# Mutating a minibinder against a BFN domain-containing protein

Target, a BFN domain-containing protein: MPEKGIIAVRVHGVTADPTTNQFLMLLIDDVGRRLLPIVIGQWEAQSIAWNMQGVEMQRPLTHDLFKAILNSADMQVSRILINDLKENTFYAKIALKDNGGTINIDSRPSDAVAIALRMKAPIFVSEEVIDKASVKIDDDSQFQMSEISLLNEQMEKAIENEDYENAAILRDRINELREKEGKNQKSNKESN

Starting minibinder, 64 residues: MDIEFVFPSEEDARQFLRFAAEAIREARRGGGEDPSERRRQRRHALRLLERFYYRYLEYLRRRQ

Predicted structure:
């Protein structure tokens, strides 16, 4: 049972905009209803992405070195917790466990997550932090129709700007979503 | 480094789009200035997802 006031999350994805050098780590709760976006650094984003993709490097990266050091010292990571958000800065704690007890180390969420993935440790976010900074989905069926509406607006804007290549891509995406929504609704009704 | 969008599965990428679309809708419903820190932090998250929603559409364009 997770502790009261904290929520278990997993890494949902990592995204990047190389032209603005901005990188985003996405964390999602167990039920897939709350998504927490955290701006992170380039190297931490790459470290997380390579781990998610199963990429093996010829030489250990920094977070791989931390794993090796912890293993050599017979220490475990029992969990990480993203526990505070002040002025757009997220704070995390890494709980290290050895034979004598638990030590909490202050960390950036990006480093804490990169280490947790390598050490296979659970990732938590305080309820206060996720309430402040996450986006929620309450109803899956209505949410897909909302996306179609936004894509239609973007398609109309692309046509207005004579960006017909983008307009065609958006149209194709809309058609994919409508076809999948029809199939999902039929499947859900049959399963009930 | 050549990270653009890394998700464990295509379903996770679709789920990101759903959240980003909801973030845009929520941002449009919110008008006026928000004096609380809680609402400021939430609006920052909404703006991030909106920005990366448009980045994802551009990413799809290049893959076609």
């Amino acid at each position: 049972m997770p502790e009261k006031g904290i929520i278990a999350v997993r890494v949902h994805g990592v995204t990047a905009d190389p032209t603005t050098n901005q990188f985003l780590m996405l964390l999602i709760d167990d039920v897939g209803r709350r998504l927490l976006p955290i701006v992170i650094g380039q190297w931490e984003a790459q470290s997380i992405a390579w781990n998610m993709q199963g990429v093996e490097m010829q030489r250990p990266l920094t977070h791989d070195l931390f794993k090796a050091i912890l293993n050599s010292a017979d220490m475990q990571v029992s969990r990480i917790l993203i526990n505070d958000l002040k002025e757009n800065t997220f704070y995390a704690k890494i709980a290290l466990k050895d034979n004598g007890g638990t030590i909490n180390i202050d960390s950036r969420p990006s480093d804490a997550v990169a280490i947790a993935l390598r050490m296979k440790a659970p990732i938590f976010v305080s309820e206060e932090v996720i309430d402040k900074a996450s986006v929620k989905i309450d109803d899956d069926s209505q949410f897909q129709m909302s996306e179609i509406s936004l894509l239609n607006e973007q398609m109309e804007k692309a046509i207005e700007n004579e960006d017909y290549e983008n307009a065609a891509i958006l149209r194709d995406r809309i058609n994919e979503l409508r076809e999948k929504e029809g199939k999902n609704q039929k499947s859900n009704k049959e399963s009930n | 480094m050549d990270i653009e969008f890394v998700f464990p599965s295509e379903e996770d990428a679709r789920q990101f789009l759903r959240f980003a679309a909801e973030a845009i809708r929520e941002a449009r419903r919110g008008g006026g200035e928000d004096p609380s820190e809680r609402r400021r932090q939430r609006r920052h998250a909404l703006r991030l997802l909106e920005r990366f929603y448009y980045r994802y559409l551009e990413y799809l364009r290049r893959r076609q």

In the starting model, the binder's opening loop and short strand ran alongside target Val14 to Ala16, next to the target helix bearing Ala45, Gln46 and Ala49. The binder's two helices covered a largely hydrophobic surface that included target Leu24, Leu26, Leu35, Val39 and Val135.

All structures and outcomes here were computed, not measured, with each change in binding reflecting how a predictive model judged that variant's interface.

1. The mutation p.Phe5Leu caused a large decrease in predicted affinity relative to the starting design. Phe5, on the binder's strand, had rested against target Thr15, and with leucine there the binder could not be placed reliably. The ring may have supported the strand or the binder's fold, since its modest contact with the target hardly explained such a loss.

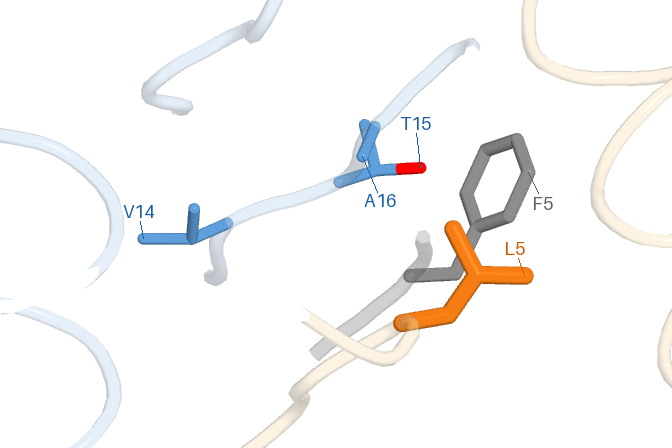
Binder p.Phe5Leu beside target Val14, Thr15 and Ala16, with the old side chain gray, the new one orange and target residues blue. Here and below, any dashes link polar atoms that lie close in one sampled model; the text counts only contacts that most of the models share.

2. With p.Ile3Phe, predicted affinity increased. In the binder's opening loop, isoleucine had touched target Ala45, Gln46 and Ala49. Phenylalanine kept those neighbors and also reached target Val14, Thr15 and Ala16, suggesting that the larger ring better filled the space between the target's helix and strand. This variant became the running best.

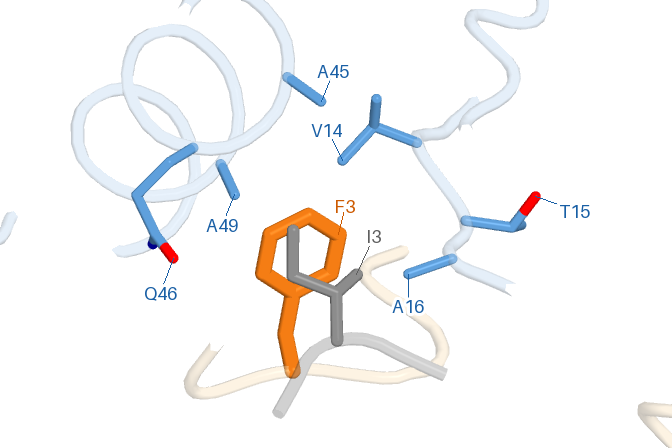
Binder p.Ile3Phe among target Val14, Thr15, Ala16, Ala45, Gln46 and Ala49.

3. Predicted affinity decreased sharply with p.Phe5Lys. A flexible, charged side chain replaced the ring beside target Thr15, and no dependable binding arrangement emerged. Because hydrophobic leucine had also failed, the position seemed to need phenylalanine's size or shape as well as its nonpolar character.

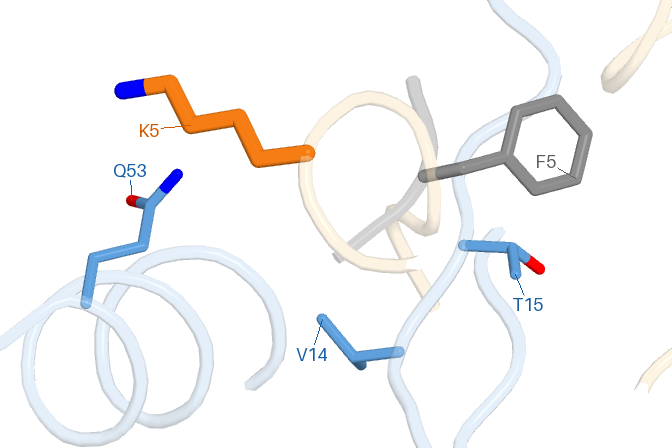
Binder p.Phe5Lys, laid onto the earlier pose, near target Val14, Thr15 and Gln53.

4. The pair p.Phe3Ile + p.Phe19Tyr greatly decreased predicted affinity. Returning to isoleucine gave up the ring's reach to target Val14 through Ala16. In the binder's first helix, Tyr19 hydrogen-bonded to the backbone of target Gly32 and met Phe143, but lost phenylalanine's contacts with target Arg33, Arg34 and Val135. Undoing the earlier gain probably contributed, though this trial did not separate the two effects.

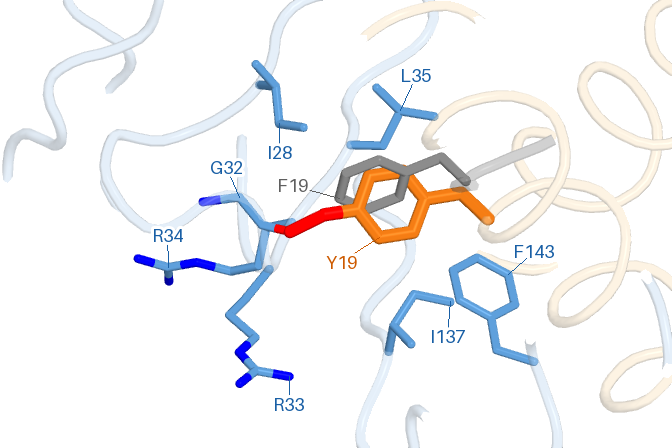
Binder p.Phe19Tyr with target Ile28, Gly32 to Leu35, Ile137 and Phe143.

5. Introducing p.Asp2Asn left predicted affinity about the same. Aspartate in the binder's opening loop had hydrogen-bonded to target Gln46 through its backbone, and asparagine also bonded to that residue. The negative charge appeared dispensable, but the running best kept Asp2.

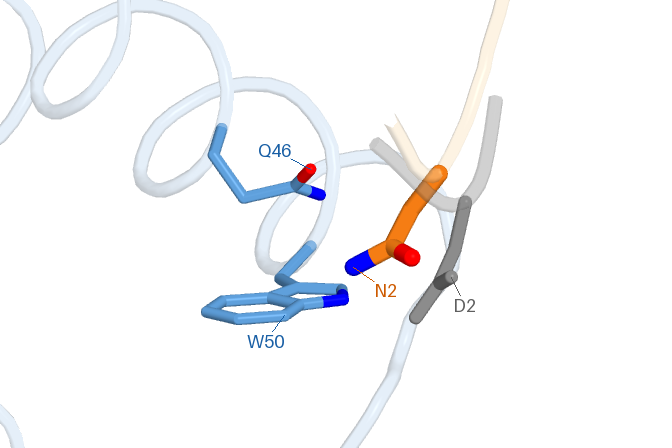
Binder p.Asp2Asn beside target Gln46 and Trp50.

6. The mutation p.Arg25Lys made little difference to predicted affinity. Arg25, in the binder's first helix, had both touched and hydrogen-bonded to target Ser146. Lysine preserved the contact and the positive charge without the bond, which therefore seemed to contribute little. The mutation was not kept.

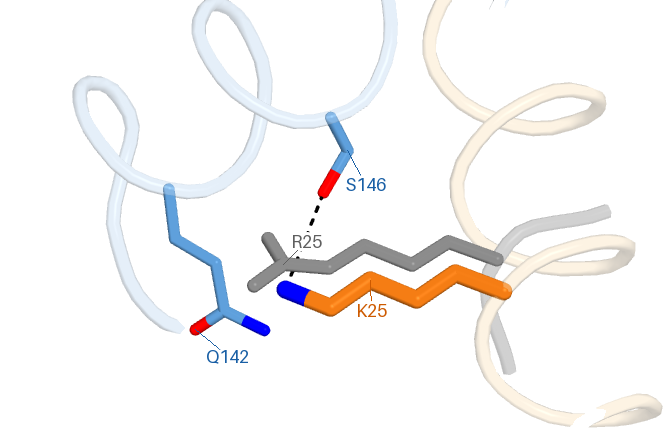
Binder p.Arg25Lys near target Gln142 and Ser146.

7. A large decrease in predicted affinity followed p.Phe16Arg + p.Leu48Lys. Phe16 in the binder's first helix had lain against target Leu26, and Leu48 in its second helix against target Leu24 and Val39. The variant's position on the target was uncertain. Burying charges against nonpolar side chains is costly, which offered a likely explanation without singling out either mutation.

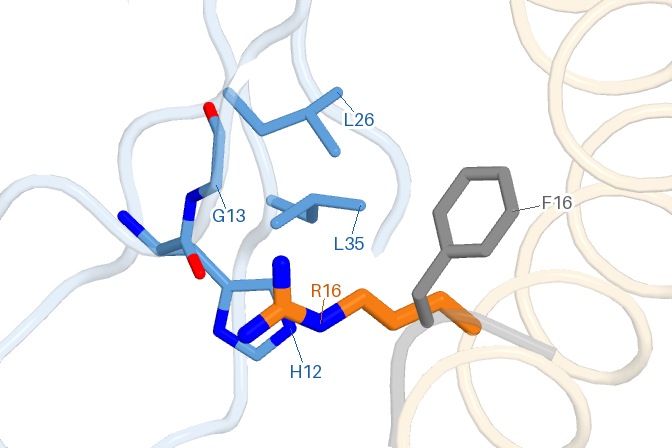
Binder p.Phe16Arg, laid onto the earlier pose, with target His12, Gly13, Leu26 and Leu35.

8. Predicted affinity increased with p.Pro8Ala. Proline, in the loop after the binder's strand, had touched target Met52, whereas alanine formed a hydrogen bond between its backbone and that of target His12. Proline lacks a backbone NH and restricts the chain's geometry, so replacing it plausibly let the strand pairing extend. Ala8 joined Phe3 in the running best.

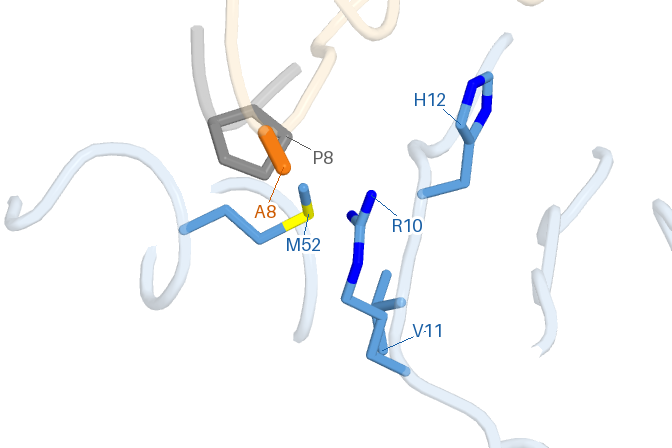
Binder p.Pro8Ala with target Arg10, Val11, His12 and Met52.

9. With p.Leu48Ile, predicted affinity decreased. Both side chains touched target Leu24 and Val39, so these partners alone did not explain the result. Among small changes elsewhere, binder Ala45 lost contact with target Ala133. Isoleucine branches closer to the backbone than leucine and may have suited this helical site less well.

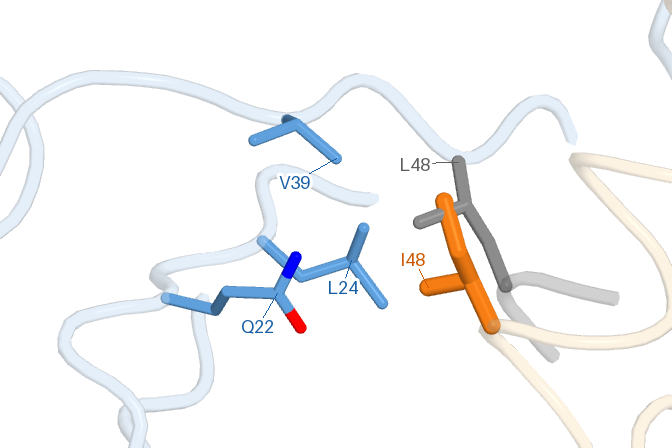
Binder p.Leu48Ile beside target Gln22, Leu24 and Val39.

10. Combining p.Leu48His + p.Tyr53Ile in the binder's second helix decreased predicted affinity steeply. His48 still met target Val39 but no longer Leu24, and Ile53 had no consistent partner where tyrosine had touched target Leu150. A polar ring probably matched the hydrophobic patch poorly, although either mutation could have driven the loss.

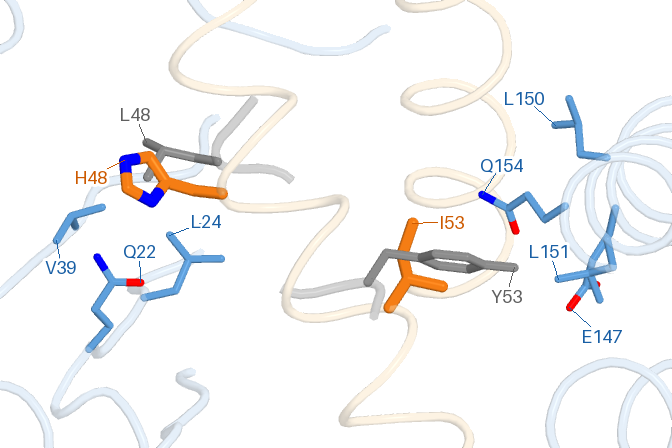
Binder p.Leu48His + p.Tyr53Ile with target residues including Leu24, Val39, Leu150 and Gln154.

11. The pair p.Gln15Tyr + p.Phe52Met increased predicted affinity. Gln15, in the binder's first helix, had only grazed the target. Tyrosine settled against target His12, Ile28, Gly32 and Phe143 to Met145, hydrogen-bonding to the backbones of Gly32 and Gln144. In the binder's second helix, Met52 retained target Thr15 and Leu24 while exchanging Ala16 and Asp17 for Leu26. Broader ring contact and a flexible hydrophobic side chain could each have helped, and both mutations entered the running best.

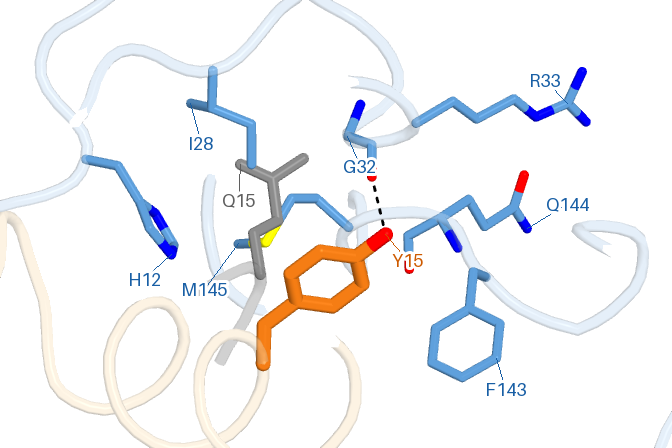
Binder p.Gln15Tyr among target His12, Ile28, Gly32, Arg33 and Phe143 to Met145.

12. Predicted affinity was essentially unchanged by p.Tyr15Phe. Removing the hydroxyl eliminated the hydrogen bonds to target Gly32 and Gln144, yet the ring stayed against target His12, Ile28, Gly32 and Phe143. This suggested that any benefit at this position came mostly from the ring. The running best retained Tyr15.

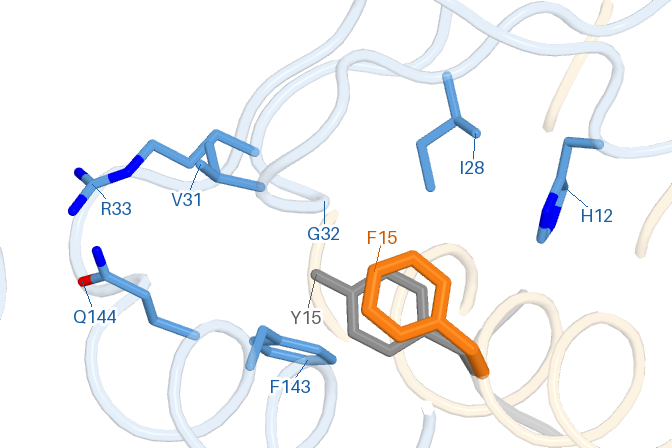
Binder p.Tyr15Phe with target residues including His12, Ile28, Gly32, Phe143 and Gln144.

13. After p.Asp2Asn + p.Glu4Asp, predicted affinity held roughly steady. Binder Asn2 lost aspartate's contact and hydrogen bond with target Trp50 but kept its backbone bond to Gln46. Binder Asp4, like glutamate, used its backbone to bond with target Thr15 and Ala16. Reliance on main-chain atoms may have made these loop positions tolerant. Neither mutation was carried forward.

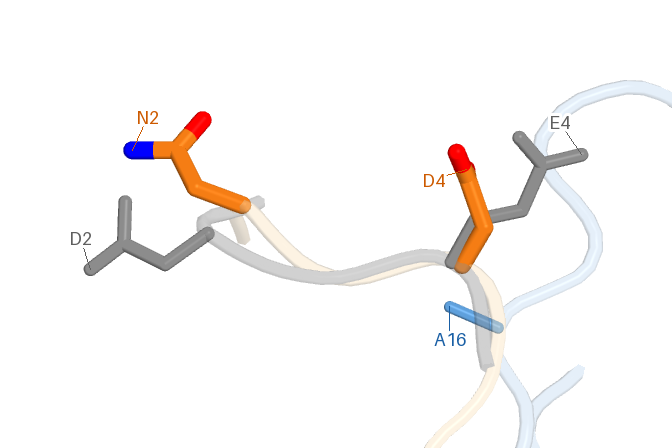
Binder p.Asp2Asn + p.Glu4Asp near target Ala16, with the old binder laid onto the new pose.

14. Predicted affinity decreased with p.Asp2Asn + p.Phe19Tyr. Binder Phe19 had nestled among target Arg33, Leu35 and Val135 to Ile137, whereas tyrosine only brushed Arg33 and the binder shifted. Binder Asn2 again lost target Trp50, but that mutation had been tolerated before, making tyrosine the likelier cause. Its hydroxyl may have been hard to accommodate in this mostly nonpolar site, consistent with trial 4.

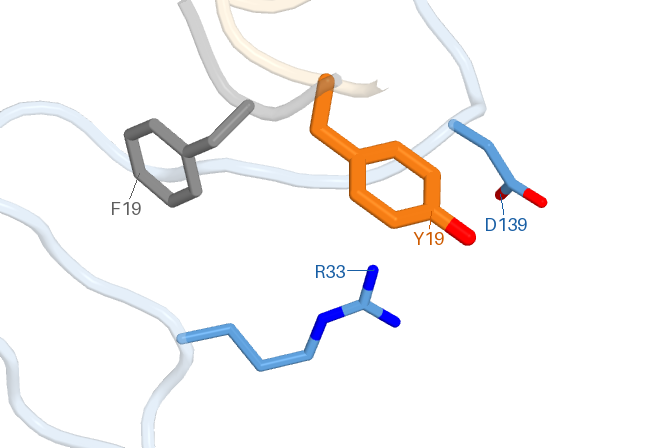
Binder p.Phe19Tyr near target Arg33 and Asp139, with the old binder laid onto the new pose.

15. The mutation p.Leu48Val decreased predicted affinity. Valine kept target Leu24 and Val39 but traded Pro37 for Gln22. The binder also moved, and its Tyr15 lost the contact with target Ile28 and the bond to Gly32. Together with the isoleucine result, this suggested that leucine's shape mattered as well as its hydrophobicity.

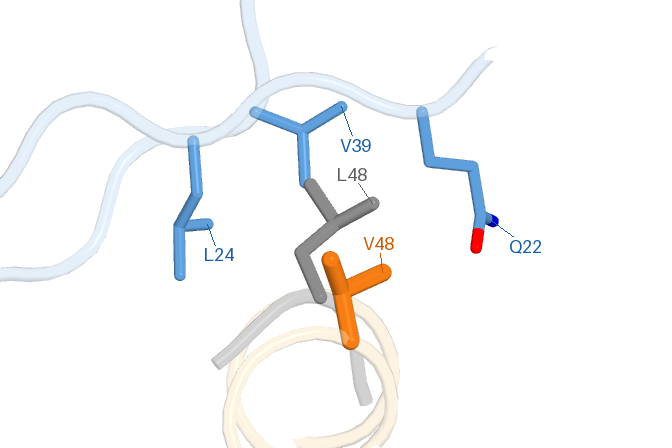
Binder p.Leu48Val beside target Gln22, Leu24 and Val39, with the old binder laid onto the new pose.

16. With p.Met1Gln, predicted affinity hardly moved. The binder's first residue had lain against target Ala16, Phe23, Gln42 and Gln46, while glutamine only skimmed the last two. Contacts at the chain's end may have mattered little, or new ones, such as binder Arg18 bonding to the backbone of target Met145, may have compensated. Met1 stayed.

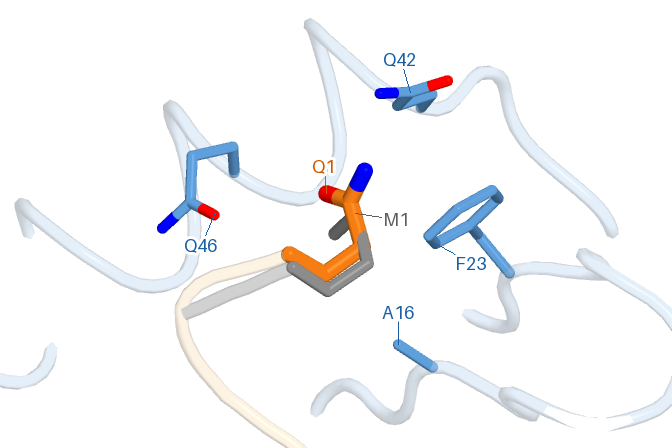
Binder p.Met1Gln near target Ala16, Phe23, Gln42 and Gln46, with the old binder laid onto the new pose.

The best design overall came from trial 11 and carried p.Ile3Phe + p.Pro8Ala + p.Gln15Tyr + p.Phe52Met. It showed a large increase in predicted affinity over the start, and its interface was modelled with confidence.

Final sequence: MDFEFVFASEEDARYFLRFAAEAIREARRGGGEDPSERRRQRRHALRLLERMYYRYLEYLRRRQ

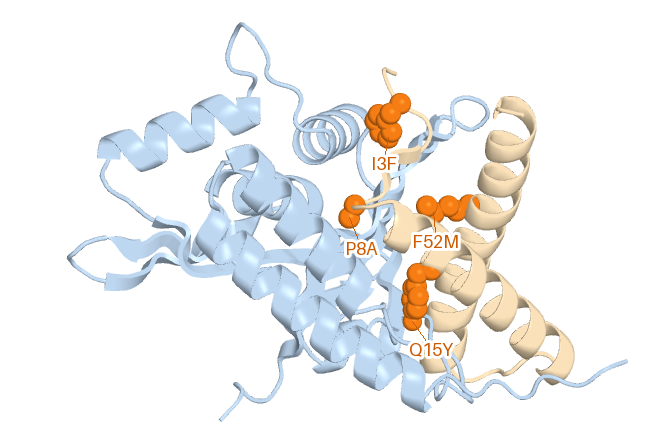
The whole final complex, with the target pale blue, the binder pale orange and side chains that differ from the start as orange spheres.

Against this target, the predictions favored a binder that paired its backbone with target His12, Val14 and Ala16, helped by alanine in place of proline at binder position 8. They preferred phenylalanine at position 3, bridging the target's strand and helix, and at position 5, beside target Thr15.

On the binder's helices, they favored hydrophobic side chains of particular shapes: phenylalanine at 19 against target Leu35, Val135 and Ile137, and leucine at 48 against target Leu24 and Val39. An aromatic ring at 15, with or without a hydroxyl, and methionine at 52 were supported as a pair. Binder Phe16 covered target Leu26, though it was never tested alone. Positions 1, 2, 4 and 25 tolerated the replacements tried.

The predictions argued against leucine or lysine at binder position 5 and isoleucine or valine at 48. Less directly, through paired mutations, they also disfavored tyrosine at 19 and charged or polar side chains facing the target's hydrophobic surface from positions 16 and 48.